Substitutions in a minibinder directed against a plasmid stabilization protein

The target was a plasmid stabilization protein from unclassified Nitrospirota.

Target sequence: MGGLSPYRLTYSQVCRSLIKKLHSKIKPALKNEIERLSATPFLGKPLIEEFEGFHSLPYRRYRIIYRVNNQEKVVEIHFVGHRKDFYEDFRKLLKGGFK

Starting binder sequence: MSLEEKIEKEREEYIEAAREYKEKLEAKGLSKEIIIEAVANMLIEIFADGNPGYMNPYPAEHYGDFDFDEVKELFLELAREIQ

All structures and effects described here were computed from models of the binding interface, and none was measured.

The first step made the binder loop substitution M55F, which neither raised nor lowered the predicted affinity. The starting design could not be placed reliably on the target, and the new phenylalanine found no consistent partner. The starting design was retained.

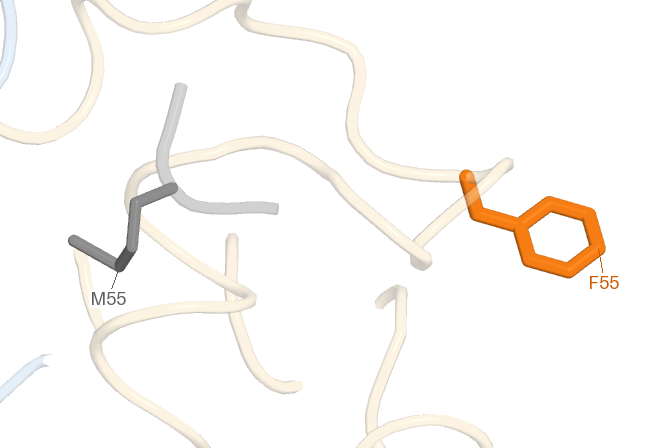
M55F, with the old side chain in gray and the new in orange; target residues, blue in the close-ups, are too distant to appear here. Here and below, any dashes link polar atoms that lie close in one sampled model; the text follows the consensus of the predictions, so the two can differ.

With E37A, N41L and Y63Q, the binder was expected to hold the target more weakly than the starting design did. Two polar side chains on its second helix became nonpolar and a loop lost an aromatic ring, but neither design had a dependable pose to explain the decline.

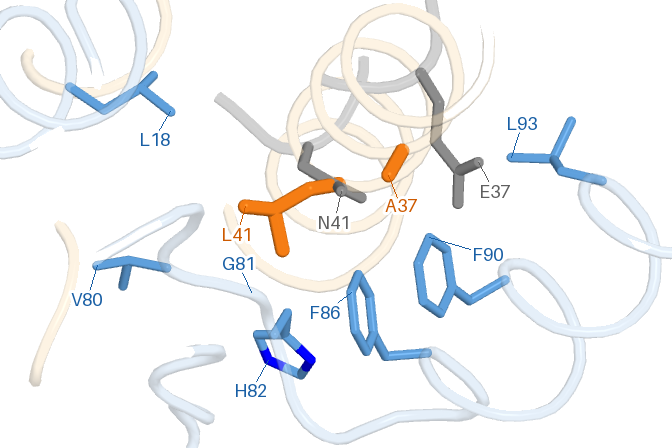
N41L and E37A, shown with target residues including V80, H82, F86 and F90.

The pair I34L and F68I gave a poorer predicted binder and was dropped. Both positions, on the second and third helices, stayed hydrophobic while changing shape. The complex remained too uncertain to implicate either.

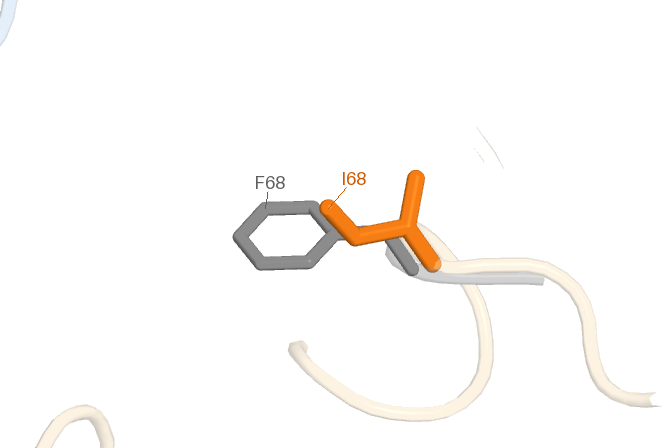
F68I, with no target residue near enough to be drawn.

For M42E, E45W and P57Q, the model indicated impaired binding. The second helix gained a charge at one position and traded a charge for a bulky ring at another, while a loop lost a rigid proline. No trustworthy arrangement emerged, and the set was discarded.

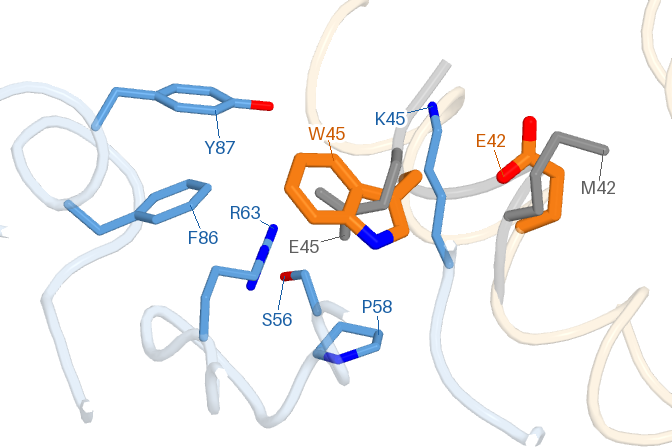
E45W and M42E, shown with target K45, S56, P58, R63, F86 and Y87.

Modelled with the target, the variant carrying E37D, P52A and D69E also appeared weaker than the starting design. It preserved both helical acids at altered lengths and removed a loop proline. Its placement was unresolved, so the cause was unclear.

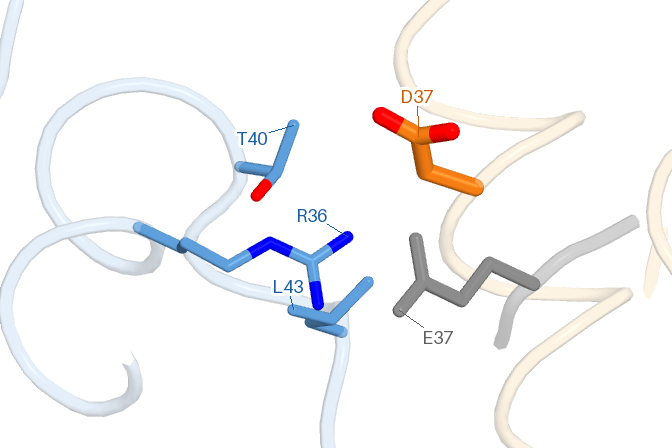
E37D, shown with target R36, T40 and L43.

The next step combined A38Y, M55F and P57M and lowered the predicted affinity. M55F alone had made little difference, which suggested that the larger side chains at helical position 38 or loop position 57 contributed, although there were no reliable contacts to confirm this.

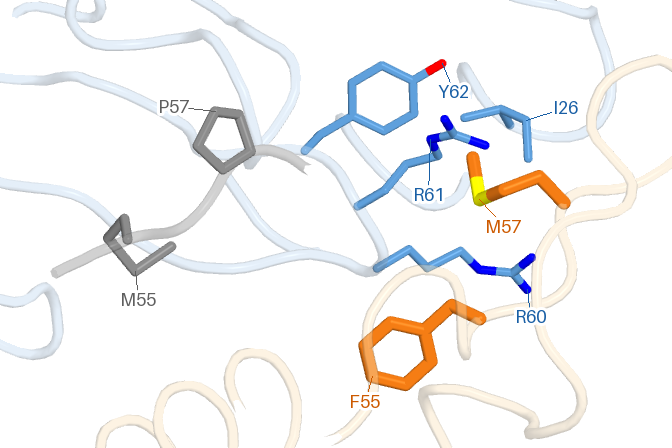
P57M and M55F, shown with target I26, R60, R61 and Y62.

A17Q, Y21A and E37R together were expected to weaken binding. The first helix gained an amide and lost an aromatic ring, and the charge at position 37 was reversed. The binder still had no settled position, and the variant was set aside.

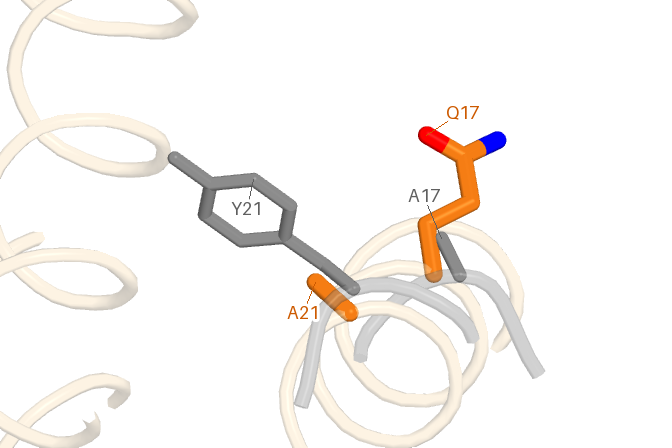
Y21A and A17Q, with no target residue near enough to be drawn.

A38T on its own produced a poorer predicted binder and was likewise rejected. Threonine is larger than alanine and less favorable in a helix, but without a dependable complex either explanation was conjecture.

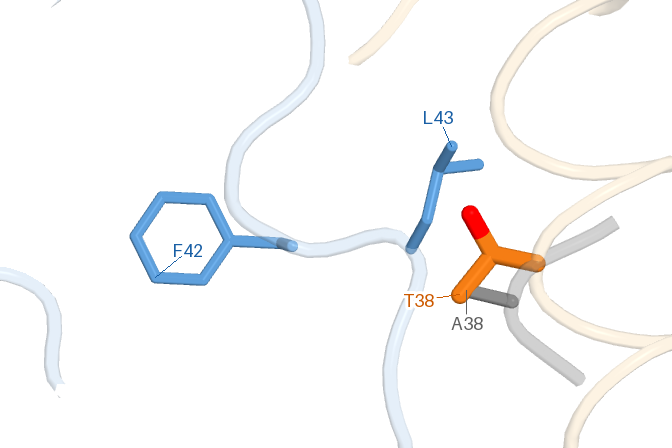
A38T, shown with target F42 and L43.

For E20K, I46N and Y54P, the model indicated improved binding, and this variant became the best design so far. The binder now took up a defined position, in which N46 on its second helix formed a hydrogen bond to target K45. An amide can accept such a bond from lysine, whereas the former isoleucine side chain could not. K20 in the first helix and P54 in the loop made no lasting contact, though proline may have stiffened the loop. The benefit could not be assigned to any one substitution.

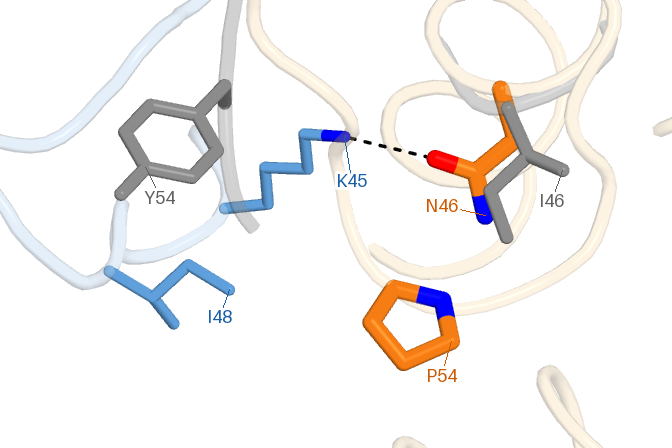
Y54P and I46N, shown with target K45 and I48.

With Y58K added, the modelled complex appeared stronger again, and the substitution was carried forward. The binder's loop tyrosine had rested against target R91 and hydrogen bonded to it, whereas the lysine only grazed target Y87. The contacts therefore did not explain the gain. A positive charge may have suited the nearby target acids E49 and E88, but no salt bridge was seen.

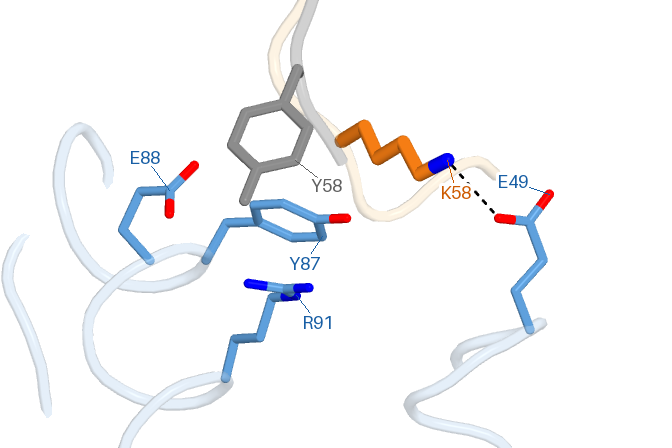
Y58K, shown with target E49, Y87, E88 and R91.

Combining Y21D, P57F and K58W lowered the predicted affinity sharply relative to the best design so far. Binder Y21 had lain against target K45 and P46, P57 against target I48, and K58 at the edge of target Y87. The variant could no longer be positioned reliably and was discarded. Aspartate lacks the broad face that tyrosine offers to a proline ring and a lysine chain, and the new aromatic residues may also have crowded the loop.

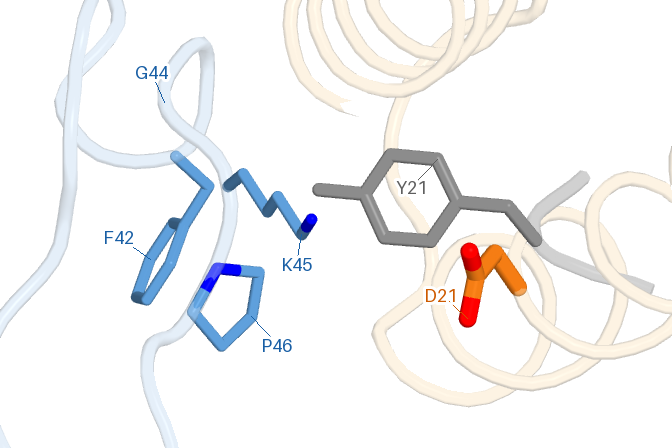
Y21D, shown with target F42, G44, K45 and P46.

The variant with A38V and K58A was expected to bind far more weakly and was not kept. Binder A38 had sat against target L43, and K58 had made only glancing contact with target Y87; afterwards there was no dependable pose. Tyrosine, threonine and valine at position 38 had each appeared in poorer variants, suggesting little room beside target L43, although losing the lysine may also have mattered here.

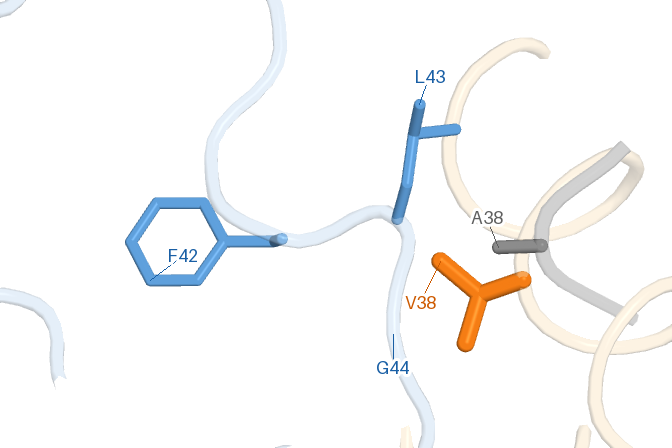
A38V, shown with target F42, L43 and G44.

E37L with E45F gave a much poorer predicted binder and was dropped. On the binder's second helix, E37 had formed a salt bridge with target R36 and touched target L43. E45 had formed a salt bridge with target R63 and a hydrogen bond to target S56, while fitting against target K45 and P58. Neither hydrophobic replacement could pair with an arginine, which plausibly explained why the defined pose disappeared, though their separate effects were unknown.

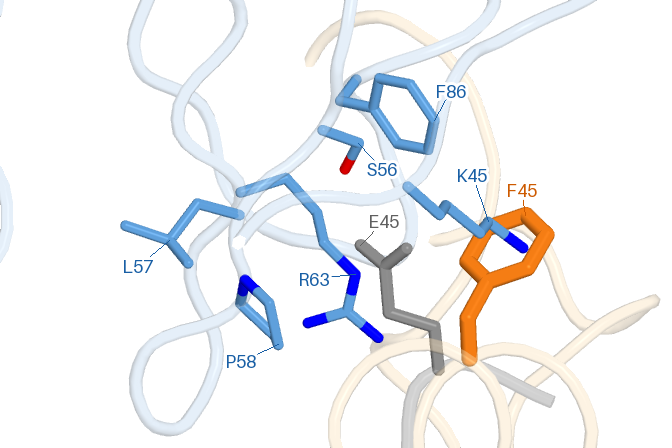
E45F, overlaid on the earlier pose with target K45, S56, P58, R63 and F86.

For P57A and V71A, the model indicated improved binding, and both entered the best design so far. Binder P57 had pressed against target I48, whereas the alanine lightly brushed target E49, F51 and Y87. Position 71, in the third helix, had no persistent target contact before or after. A smaller, less constrained residue may have let the loop settle, but the contacts gave no clear reason and neither substitution was tried alone.

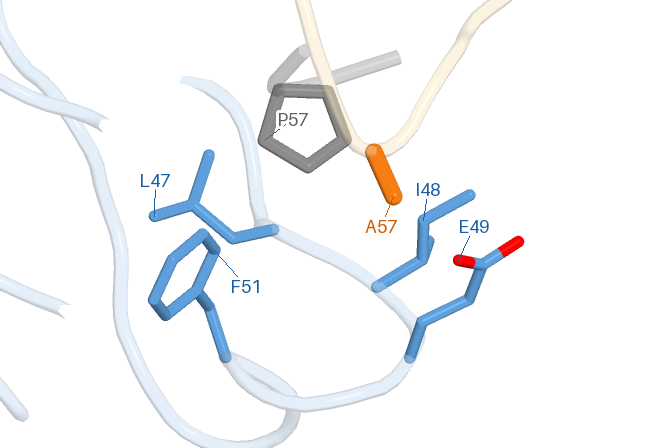
P57A, shown with target L47, I48, E49 and F51.

The A48L variant, modelled with the target, appeared to bind more strongly still and was adopted. On the second helix, the alanine had skimmed target R63 and R83, and the leucine only skimmed R83. The binder shifted, however, so that its D49 gained a salt bridge to target R83 and its P52 came to rest on target Y87. Binder P59 lost contact with that tyrosine, and binder E45 lost a backbone hydrogen bond with target R63. The leucine thus seemed to act indirectly, by reseating the binder.

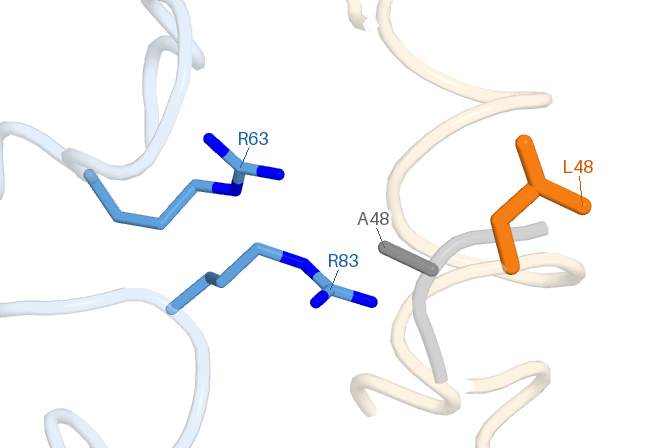
A48L, shown with target R63 and R83.

Introducing M55F with N56S greatly lowered the predicted affinity, and the pair was rejected. Within the binder loop, a faint contact with target I48 passed from N56 to F55; neither the old methionine nor the new serine engaged the target consistently. Binder Y21 also gained a hydrogen bond to the backbone of target G44. These small differences did not account for so large a loss.

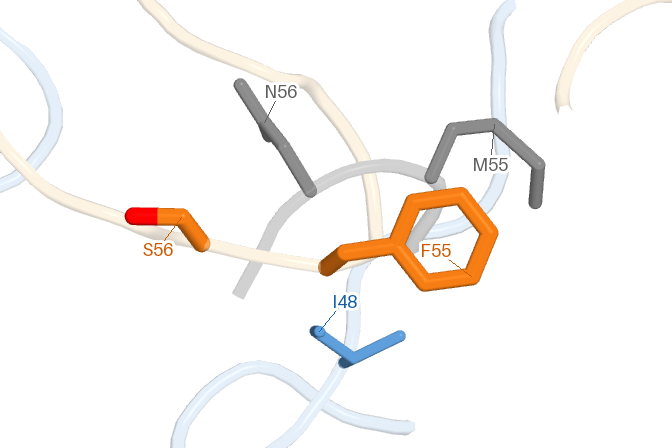
M55F and N56S, shown with target I48.

M55F, Y63V and I82V together were expected to bind far more weakly than the best design so far, which was retained. None of these loop and third-helix positions held a steady target contact before or after. The binder nevertheless moved, and its P59 replaced P52 against target Y87, reversing part of the rearrangement seen with A48L. Altered packing within the binder may have been responsible.

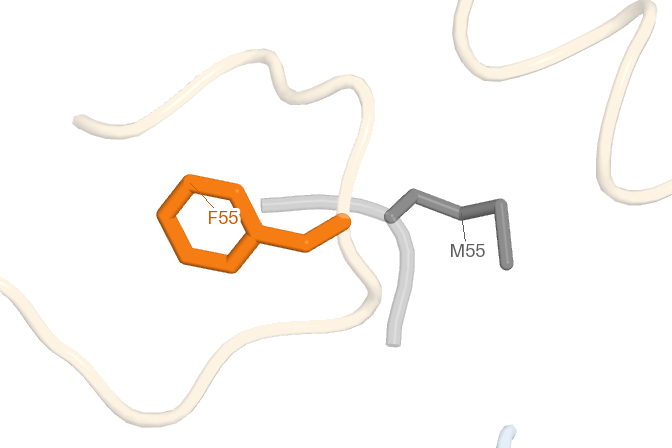
M55F, with no target residue near enough to be drawn.

The best design overall carried E20K, I46N, A48L, Y54P, P57A, Y58K and V71A. It was predicted to bind far better than the starting design, through a confidently modelled interface.

Final binder sequence: MSLEEKIEKEREEYIEAARKYKEKLEAKGLSKEIIIEAVANMLIENFLDGNPGPMNAKPAEHYGDFDFDEAKELFLELAREIQ

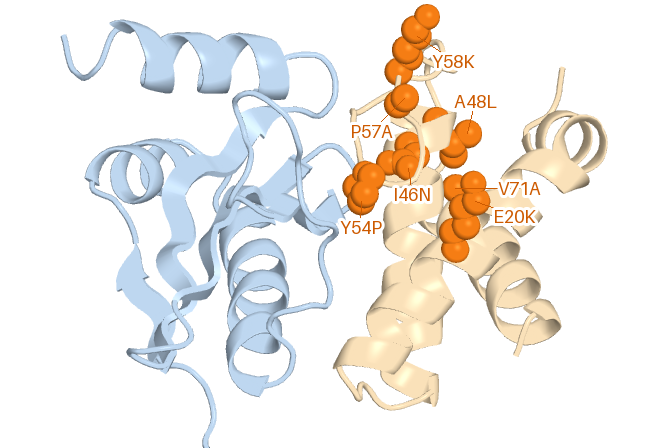
The final complex, with the target in pale blue, the binder in pale orange and the substituted side chains as orange spheres.

Taken together, the predictions favored a binder that met the target's basic residues with acids and amides. Binder E37 paired with target R36, E45 with target R63 and S56, D49 with target R63 and R83, and D65 with target K84. Binder N46 hydrogen bonded to target K45, and N41 to the backbone of target L43. The binder loop added backbone hydrogen bonds from N51 and P52 to target K45, while its H62 and G64 bonded to target R83.

Nonpolar packing completed the modelled interface, with binder Y21 on target K45 and P46, binder L30 and I34 on target F42 and T40, and the small A38 against target L43. Binder P52 met target I48 and Y87, and binder F68 met target P58, Y59 and R60. The predictions also favored leucine at binder position 48 and lysine over tyrosine at 58, despite their slight direct contact. They argued against enlarging A38 and, on the evidence of combined substitutions only, against replacing E37 or E45 with hydrophobic residues, removing the ring at position 21, or adding bulk at loop positions 55 and 57.